# Variants of a minibinder against the ribonuclease P protein

The target was the ribonuclease P protein component from Rhodobacterales.

Target sequence: MIKAPLLKPAALCPDAAGLLRIKDRPDFLRAARARKQPSPAFLLQARRRAETEPWPAEAIRVGFTCSKKVGNAVARNRAKRRLREIARLCLPHLGKPGWDYVLIGKAGATATRDFTRLQDDLRDALTRIHTSRRRGPPPDPAGAPQP

Starting binder sequence: NLSEEEERRLKRQYRLHIEWLEDFMEEDLAEQAKESYRSIRDWLAENATPELYRKYMKEAERLYRAFLERQ

Predicted complex (target, then binder):
Amino acid sequence: MIKAPLLKPAALCPDAAGLLRIKDRPDFLRAARARKQPSPAFLLQARRRAETEPWPAEAIRVGFTCSKKVGNAVARNRAKRRLREIARLCLPHLGKPGWDYVLIGKAGATATRDFTRLQDDLRDALTRIHTSRRRGPPPDPAGAPQP
Amino acid sequence: NLSEEEERRLKRQYRLHIEWLEDFMEEDLAEQAKESYRSIRDWLAENATPELYRKYMKEAERLYRAFLERQ
């Protein structure tokens, strides 16, 4: 049995929507290696946290980055603000407890896409990233006999 | 075999994945390009028929290999 880890101080600082913010580079790297769902104006990454990680087990965490290619600092900050807004609206209801999400913006597309469409994109991305697609039965472990 | 509609949806999603890979490569973000390439492979394995997997992976591998060669 694994004992619950000590929580980091940032675990006590959710935003108004109840979301914790991902700020540490290792957590961004873990999300970058996890499941991805592209959308026209952003890329969604999602991963389930391990029980040993120092965050509340039920917390939903979100982080934001933006591609350098598509803009200067002003455009990137505008894109991040719009991503924060759709995350605040969607993740409390469509995110899963205990998961980390990262939204990677395209400064041009994220900054200019119709906001209602941007919000619908996130709803669709969350649905897709959490839904089994063409999954068959799990494969048997190697070497395990069948009854 | 996928229906025509299923194949069109798969192709649209594949194009989104490839666009993001290309964006990372154009920015010389090698780690993110690597992870994007792996994600395309994993996503195709999960969602494509074997024939479509081979078709799309041929393109994805060609793009990523060219990126690695100019690094």
């Amino acid at each position: 049995m694994i004992k619950a880890p000590l929580l980091k101080p940032a675990a006590l600082c959710p935003d108004a929507a109840g979301l914790l913010r991902i700020k540490d580079r290792p957590d961004f790297l873990r999300a970058a290696r996890a499941r991805k769902q592209p959308s026209p104006a952003f890329l969604l990454q999602a991963r389930r946290r391990a029980e040993t990680e120092p965050w509340p087990a039920e917390a939903i965490r979100v982080g934001f980055t933006c591609s350098k290619k598509v803009g200067n600092a002003v455009a990137r900050n505008r894109a991040k603000r719009r991503l924060r807004e759709i995350a605040r609206l969607c993740l409390p209801h469509l995110g899963k407890p205990g998961w980390d999400y990262v939204l990677i913006g395209k400064a041009g597309a994220t900054a200019t896409r119709d906001f209602t469409r941007l919000q619908d994109d996130l709803r669709d991305a969350l649905t897709r990233i959490h839904t089994s697609r063409r999954r068959g039965p799990p494969p048997d472990p190697a070497g395990a006999p069948q009854p | 075999n996928l229906s025509e509609e299923e194949e069109r949806r798969l192709k649209r999603q594949y194009r989104l994945h490839i666009e993001w890979l290309e964006d990372f490569m154009e920015e010389d973000l090698a780690e993110q390009a690597k992870e994007s390439y792996r994600s395309i492979r994993d996503w195709l394995a999960e969602n494509a028929t074997p024939e479509l997997y081979r078709k799309y992976m041929k393109e994805a591998e060609r793009l990523y290999r060219a990126f690695l060669e100019r690094q």

All structures and effects on binding described here were computed, and none was measured.

## Binder helix 1 near target Leu43 and Lys69

The first variant combined F24Y and E31Q. In the starting design, which served as the initial baseline, binder Phe24 rested against target Leu43, while Glu31 had no steady partner. Following these mutations, the binder was predicted to bind less tightly, and neither was kept. The variant could not be placed reliably on the target. A tyrosine hydroxyl may be unwelcome beside a nonpolar leucine, but its effect could not be separated from that of E31Q.

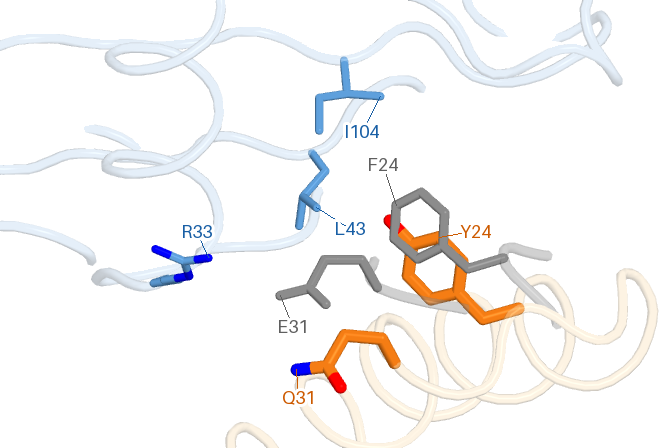
F24Y and E31Q are shown with old side chains in gray, new ones in orange, and target Arg33, Leu43 and Ile104 in blue. Each close-up shows one of several predicted models, with close polar atoms joined by dashes; the text counts only contacts that most of the models share.

E26W replaced a binder glutamate that formed a salt bridge with target Lys69. As a variant of the baseline, it was a far weaker predicted binder and was set aside. Its position on the target was uncertain. Tryptophan cannot supply the negative charge that paired with the lysine, and its bulk may also have been hard to accommodate.

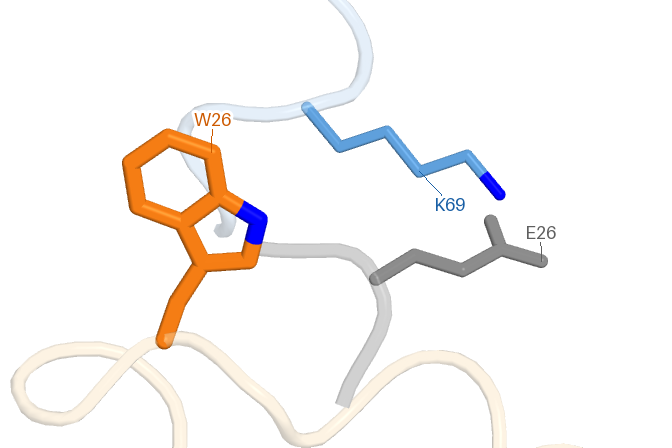
E26W is shown near target Lys69, with the variant laid onto the earlier design's pose.

## Around target Arg128, Arg133 and the strands

R9E and N47E came together. Binder Arg9, in helix 1, had no lasting contact, and Asn47, in helix 2, only grazed target Arg133. The binder bearing both was predicted to engage the target far more tightly and became the baseline. Its pose shifted, with Glu9 forming a salt bridge to target Arg128 and Glu47 brushing target Arg133 and Pro137. Added negative charge plausibly suited this arginine-rich region, although this variant alone could not divide the credit.

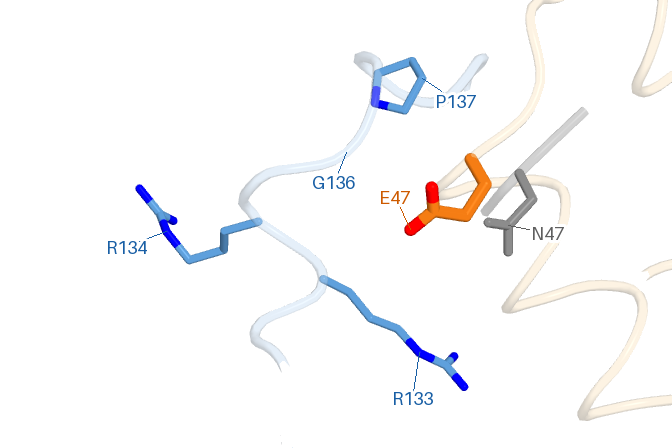
N47E is shown with target Arg133, Arg134, Gly136 and Pro137.

The next variant paired Q13D in helix 1 with E35W in helix 2. Binder Gln13 had hydrogen-bonded to target Gln37 and leaned on Arg128, while binder Glu35 lay against target Arg33. Following these mutations, binding was expected to be less tight, so the baseline stood.

Asp13 formed a salt bridge with target Arg128 but gave up the bond to Gln37, and Trp35 covered target Ala32 and Arg33. Elsewhere, binder Glu19 reached target Lys106 and binder Phe24 reached target Ile104, while binder Trp20 lost its hydrogen bond to the backbone of target Ser39. The lost hydrogen bonds may have outweighed the added contacts.

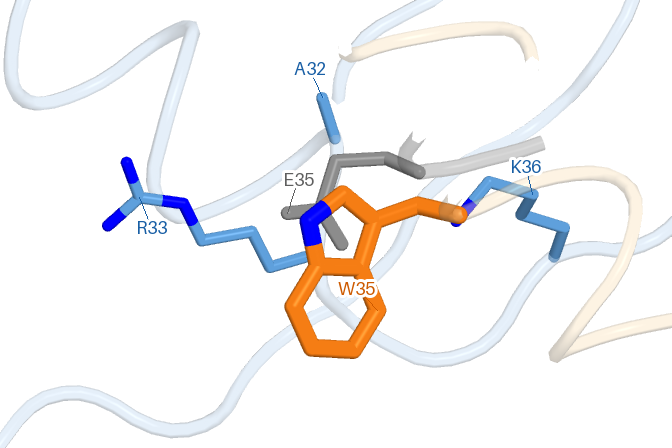
E35W is shown with target Ala32, Arg33 and Lys36.

W20S was tested with E46D. Binder Trp20, in helix 1, sat among target Pro38, Phe42, Leu43, Ile104 and Lys106 and hydrogen-bonded to the Ser39 backbone. Binder Glu46, in helix 2, only skimmed target Arg133 and Pro137. This variant was a far weaker predicted binder than the baseline and was dropped. No dependable pose emerged. Serine is much too small to cover the largely nonpolar surface beneath an indole ring, which offers a likely explanation, though E46D may have contributed.

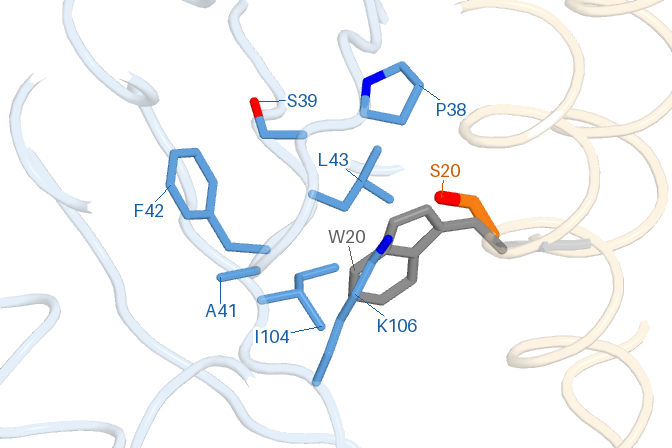
W20S is shown with target Pro38, Ser39, Ala41, Phe42, Leu43, Ile104 and Lys106.

## The contact face of binder helix 2

E35Y and D42E both altered helix 2, where Glu35 touched target Arg33 and Asp42 had no steady partner. The binder bearing them engaged the target more tightly in the prediction, and both were carried forward. Tyr35 lay against target Ala32 and Arg33 and hydrogen-bonded to the arginine, whereas Glu42 remained unengaged. Tyrosine can offer an arginine both a flat ring and a polar hydroxyl, so the contacts suggested position 35 as the source of the gain without isolating it.

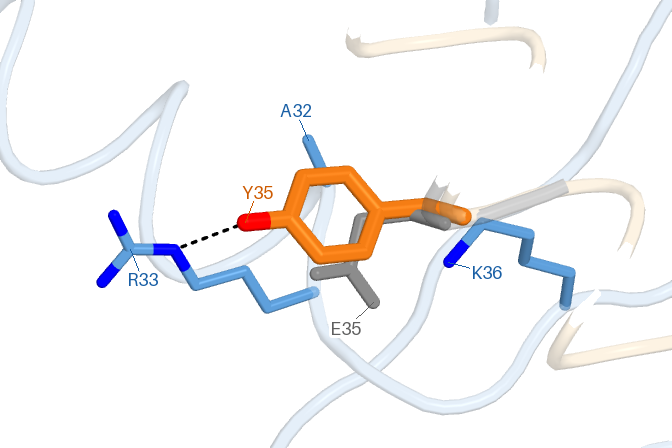
E35Y is shown with target Ala32, Arg33 and Lys36.

S36M changed the neighboring binder serine, which made only glancing contact with target Lys36. Following this mutation, the binder was predicted to bind more tightly, and it became the baseline. Met36 reached target Leu43, a residue also contacted by binder Trp20 and Phe24. Because the mutation came alone, the gain could be assigned to it. The long, flexible, nonpolar side chain probably let helix 2 join the hydrophobic patch already used by helix 1.

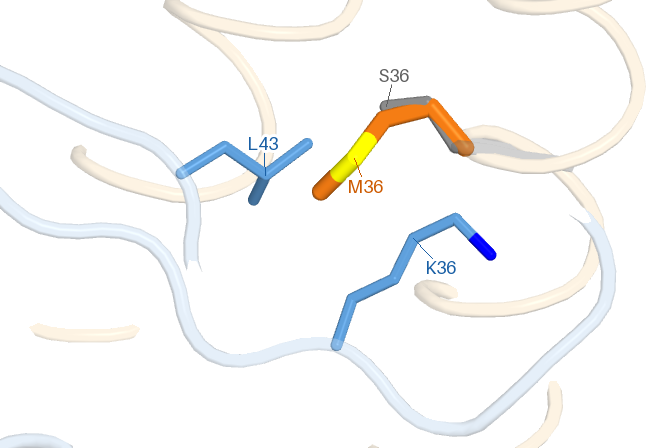
S36M is shown with target Lys36 and Leu43.

E47N restored the starting asparagine and was accompanied by A66E. Binder Glu47 by then rested on target Arg133, while Ala66, in helix 3, had no regular contact. As a variant of the baseline, this was predicted to be about an equally effective binder, and it was not adopted. Asn47 touched target Arg133 only lightly, and Glu66 found no partner. Unless A66E masked a loss, the charge at position 47 mattered little, which indirectly suggested that R9E accounted for more of the gain when it arrived with N47E.

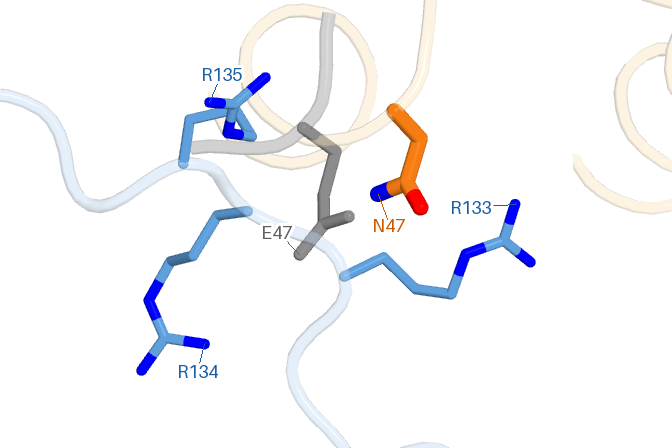
E47N is shown with target Arg133, Arg134 and Arg135.

## The target's strands and C-terminal tail

W20Q and P50W replaced the binder tryptophan nestled against target Pro38, Phe42, Leu43 and Lys106, along with a helix 3 proline that had no stable contact. The binder bearing them was modelled to engage the target far less tightly and was discarded. In a shifted pose, Gln20 retained only target Leu43 and made no bond to the Ser39 backbone. Trp50 met target Pro139, and binder Tyr35 lost target Ala32. As with serine, a smaller polar residue at position 20 probably could not replace the ring, and the added tail contact did not appear to compensate.

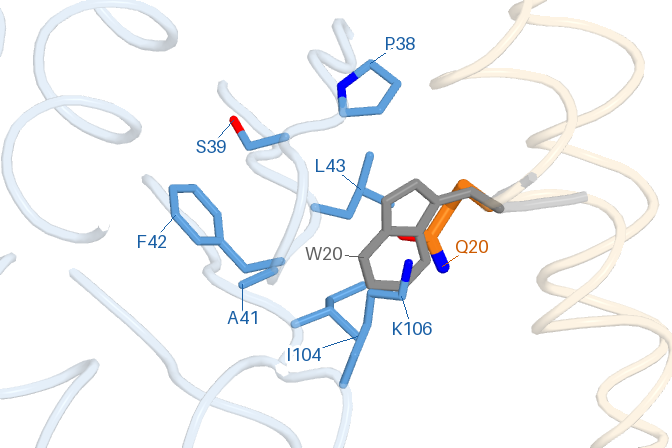
W20Q is shown with target Pro38, Ser39, Ala41, Phe42, Leu43, Ile104 and Lys106.

Q13R was combined with F24Y. Binder Gln13 had contacted target Gln37 and Arg128, and binder Phe24 had contacted target Leu43. Following these mutations, predicted binding was less tight, leaving the baseline unchanged.

Arg13 kept the hydrogen bond to target Gln37 but put a positive charge against Arg128, and Tyr24 still met target Leu43. The pose moved, and binder Glu47 came off target Arg133. Repulsion between the arginines was a plausible cause, but F24Y had now appeared in two variants with weaker predicted binding and could also have been responsible.

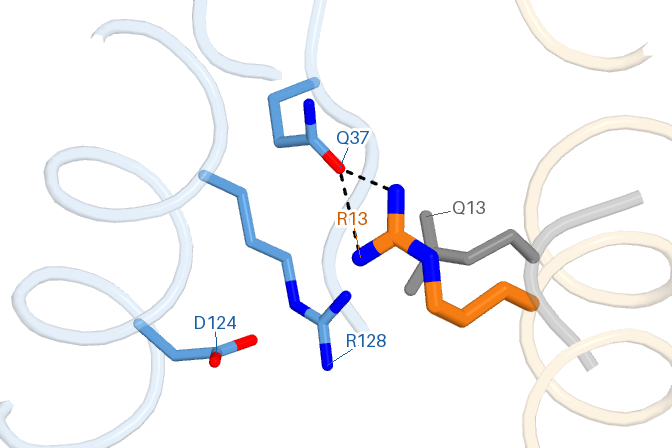
Q13R is shown with target Gln37, Asp124 and Arg128.

D28S and R38Y changed binder Asp28, a loop residue that grazed target Lys69, and binder Arg38, a helix 2 residue that grazed target Arg33. This variant was computed to bind about as well as the baseline, which was retained. Ser28 had no steady contact, Tyr38 lay against target Gln146 near the end of the chain, and binder Tyr35 lost target Ala32. These contacts were either of little value or offset one another.

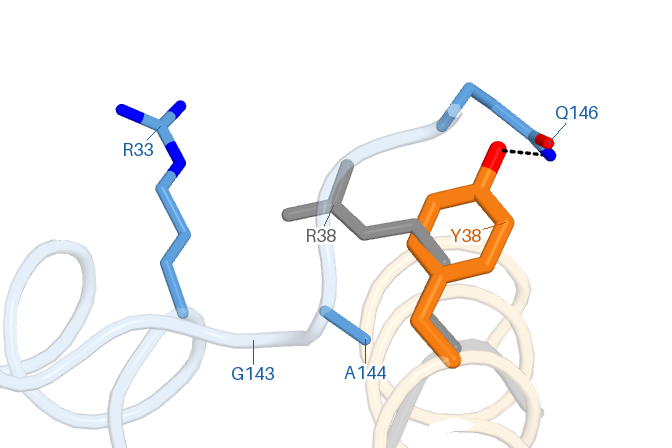
R38Y is shown with target Arg33, Gly143, Ala144 and Gln146.

W20L with D23W moved the tryptophan roughly one turn along helix 1. Binder Trp20 had occupied the patch around target Phe42, and binder Asp23 had formed a salt bridge with target Lys106. The binder bearing this pair was predicted to engage the target far less tightly and was not kept.

It adopted a different pose, with Leu20 against target Lys36 and Pro38. Trp23 took over target Pro38, Phe42, Leu43, Ile104 and Lys106, hydrogen-bonding to the backbones of Ser39 and Phe42. The patch thus held a tryptophan again, but the rearrangement and the missing salt bridge probably made this a costly way to fill it.

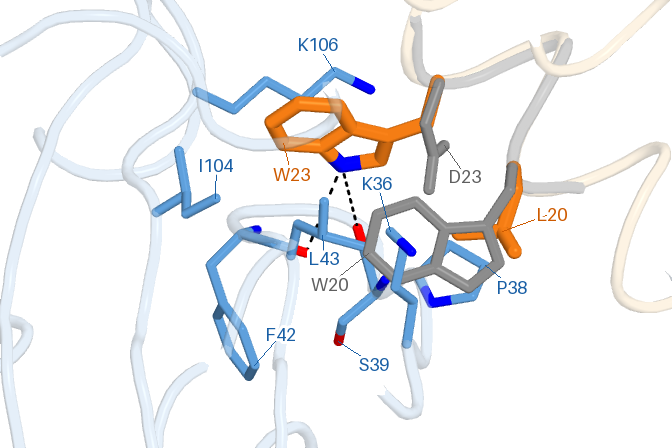
W20L and D23W are shown with target Lys36, Pro38, Ser39, Phe42, Leu43, Ile104 and Lys106, with the old binder laid onto the new pose.

## Around target Arg33 and Lys36

H17F was paired with Y35E. Binder His17, in helix 1, rested on target Pro38, and binder Tyr35 covered target Ala32 and Arg33. Following these mutations, the binder was expected to bind less tightly, and the baseline stayed. Phe17 preserved the proline contact, while Glu35 kept only target Arg33. Binder Met36 gained a contact with target Lys36, and binder Ser39 a hydrogen bond to it. Loss of the tyrosine ring was a reasonable explanation, although a cost from H17F could not be excluded.

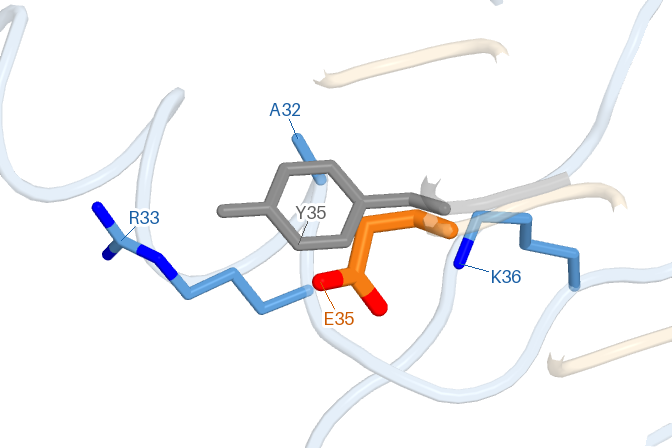
Y35E is shown with target Ala32, Arg33 and Lys36.

Y35R and M36L replaced the binder tyrosine lying over target Ala32 and Arg33 and the methionine reaching target Leu43. As a variant of the baseline, this was a far weaker predicted binder and was rejected. The pose shifted: Arg35 sat against the like-charged target Arg33, Leu36 touched target Lys36 instead of Leu43, and binder Glu47 picked up target Arg135. Charge repulsion and the shorter reach of branched leucine may both have contributed.

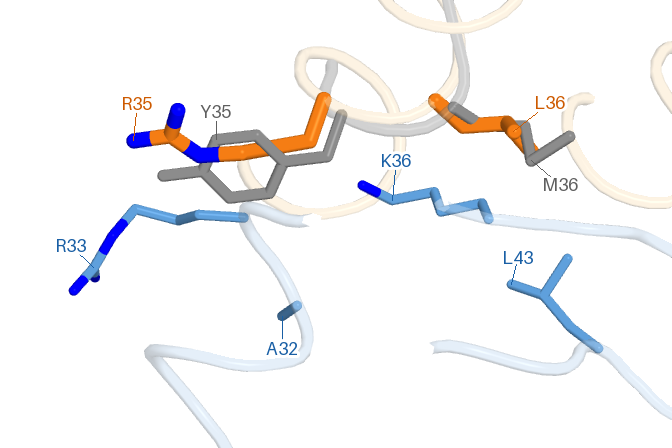
Y35R and M36L are shown with target Ala32, Arg33, Lys36 and Leu43.

S39Q lengthened a binder side chain in helix 2 that lay against target Lys36. The binder bearing it was modelled to engage the target about as tightly as the baseline did, so serine was retained. Gln39 kept the contact and added a hydrogen bond to that lysine's backbone, while binder Glu47 lost its contact with target Arg133. A new hydrogen bond often gains little because both partners must give up water, which may have applied here.

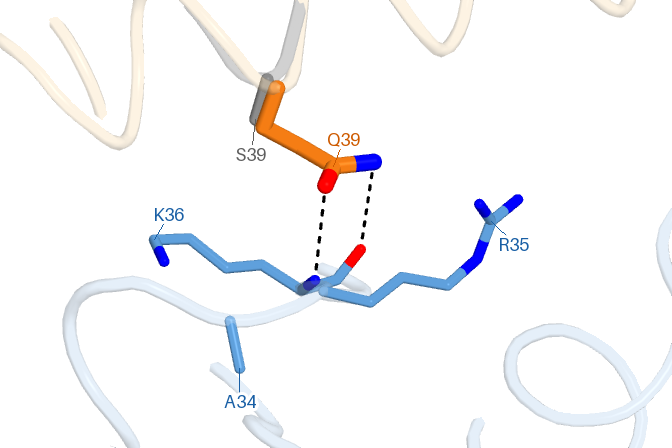
S39Q is shown with target Ala34, Arg35 and Lys36.

Q32I was tested with Y35E. Binder Gln32, in helix 2, lightly brushed target Ala32, Gln45 and Ile104, while binder Tyr35 lay on target Ala32 and Arg33. Following these mutations, the binder was predicted to bind less tightly, and neither was kept.

Ile32 made no lasting contact, and Glu35 again touched only target Arg33. Target Arg133 exchanged its contact with binder Glu47 for a salt bridge with binder Glu46. Tyrosine had now been favored over glutamate at position 35 with three different companion mutations, which was consistent evidence even though the exchange was never tested alone.

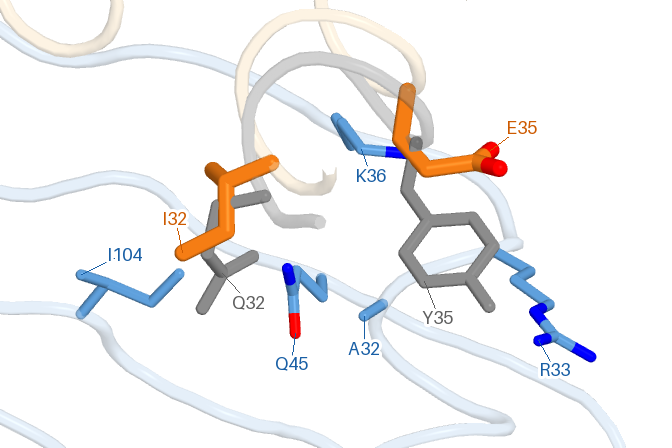
Y35E and Q32I are shown with target Ala32, Arg33, Lys36, Gln45 and Ile104.

## The interface as a whole

The best design carried R9E, E35Y, S36M, D42E and N47E. Its predicted binding was far stronger than that of the starting design, and its interface was modelled with confidence.

Best binder sequence: NLSEEEERELKRQYRLHIEWLEDFMEEDLAEQAKYMYRSIREWLAEEATPELYRKYMKEAERLYRAFLERQ

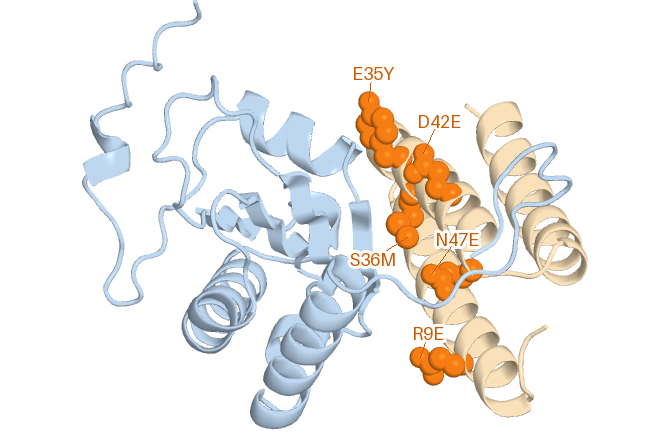
The whole final complex is shown with the target in pale blue, the binder in pale orange, and side chains that differ from the start as orange spheres.

The predictions favored a hydrophobic center built around binder Trp20, with its ring against target Pro38, Phe42, Leu43 and Lys106 and a hydrogen bond to the Ser39 backbone. Binder Leu16 and His17 flanked it at target Pro38, and binder Phe24 and Met36 met target Leu43. Methionine at position 36 was the only gain isolated by a single mutation, while tyrosine at position 35 had repeated support from paired ones.

Around this center, the predictions favored acidic binder residues facing basic target residues, notably Glu9 with Arg128. The best design also paired binder Asp23 with target Lys106 and binder Glu46 with target Arg35, and kept a neutral Gln13 bonded to target Gln37. Binder positions 28, 38, 39, 47 and 66 appeared tolerant of the substitutions tried. The computed results argued against replacing or relocating Trp20 and against exchanging Glu26 for tryptophan. Less conclusively, they disfavored tyrosine at position 24, leucine at position 36, and arginine at positions 13 and 35, where it faced the target's own arginines.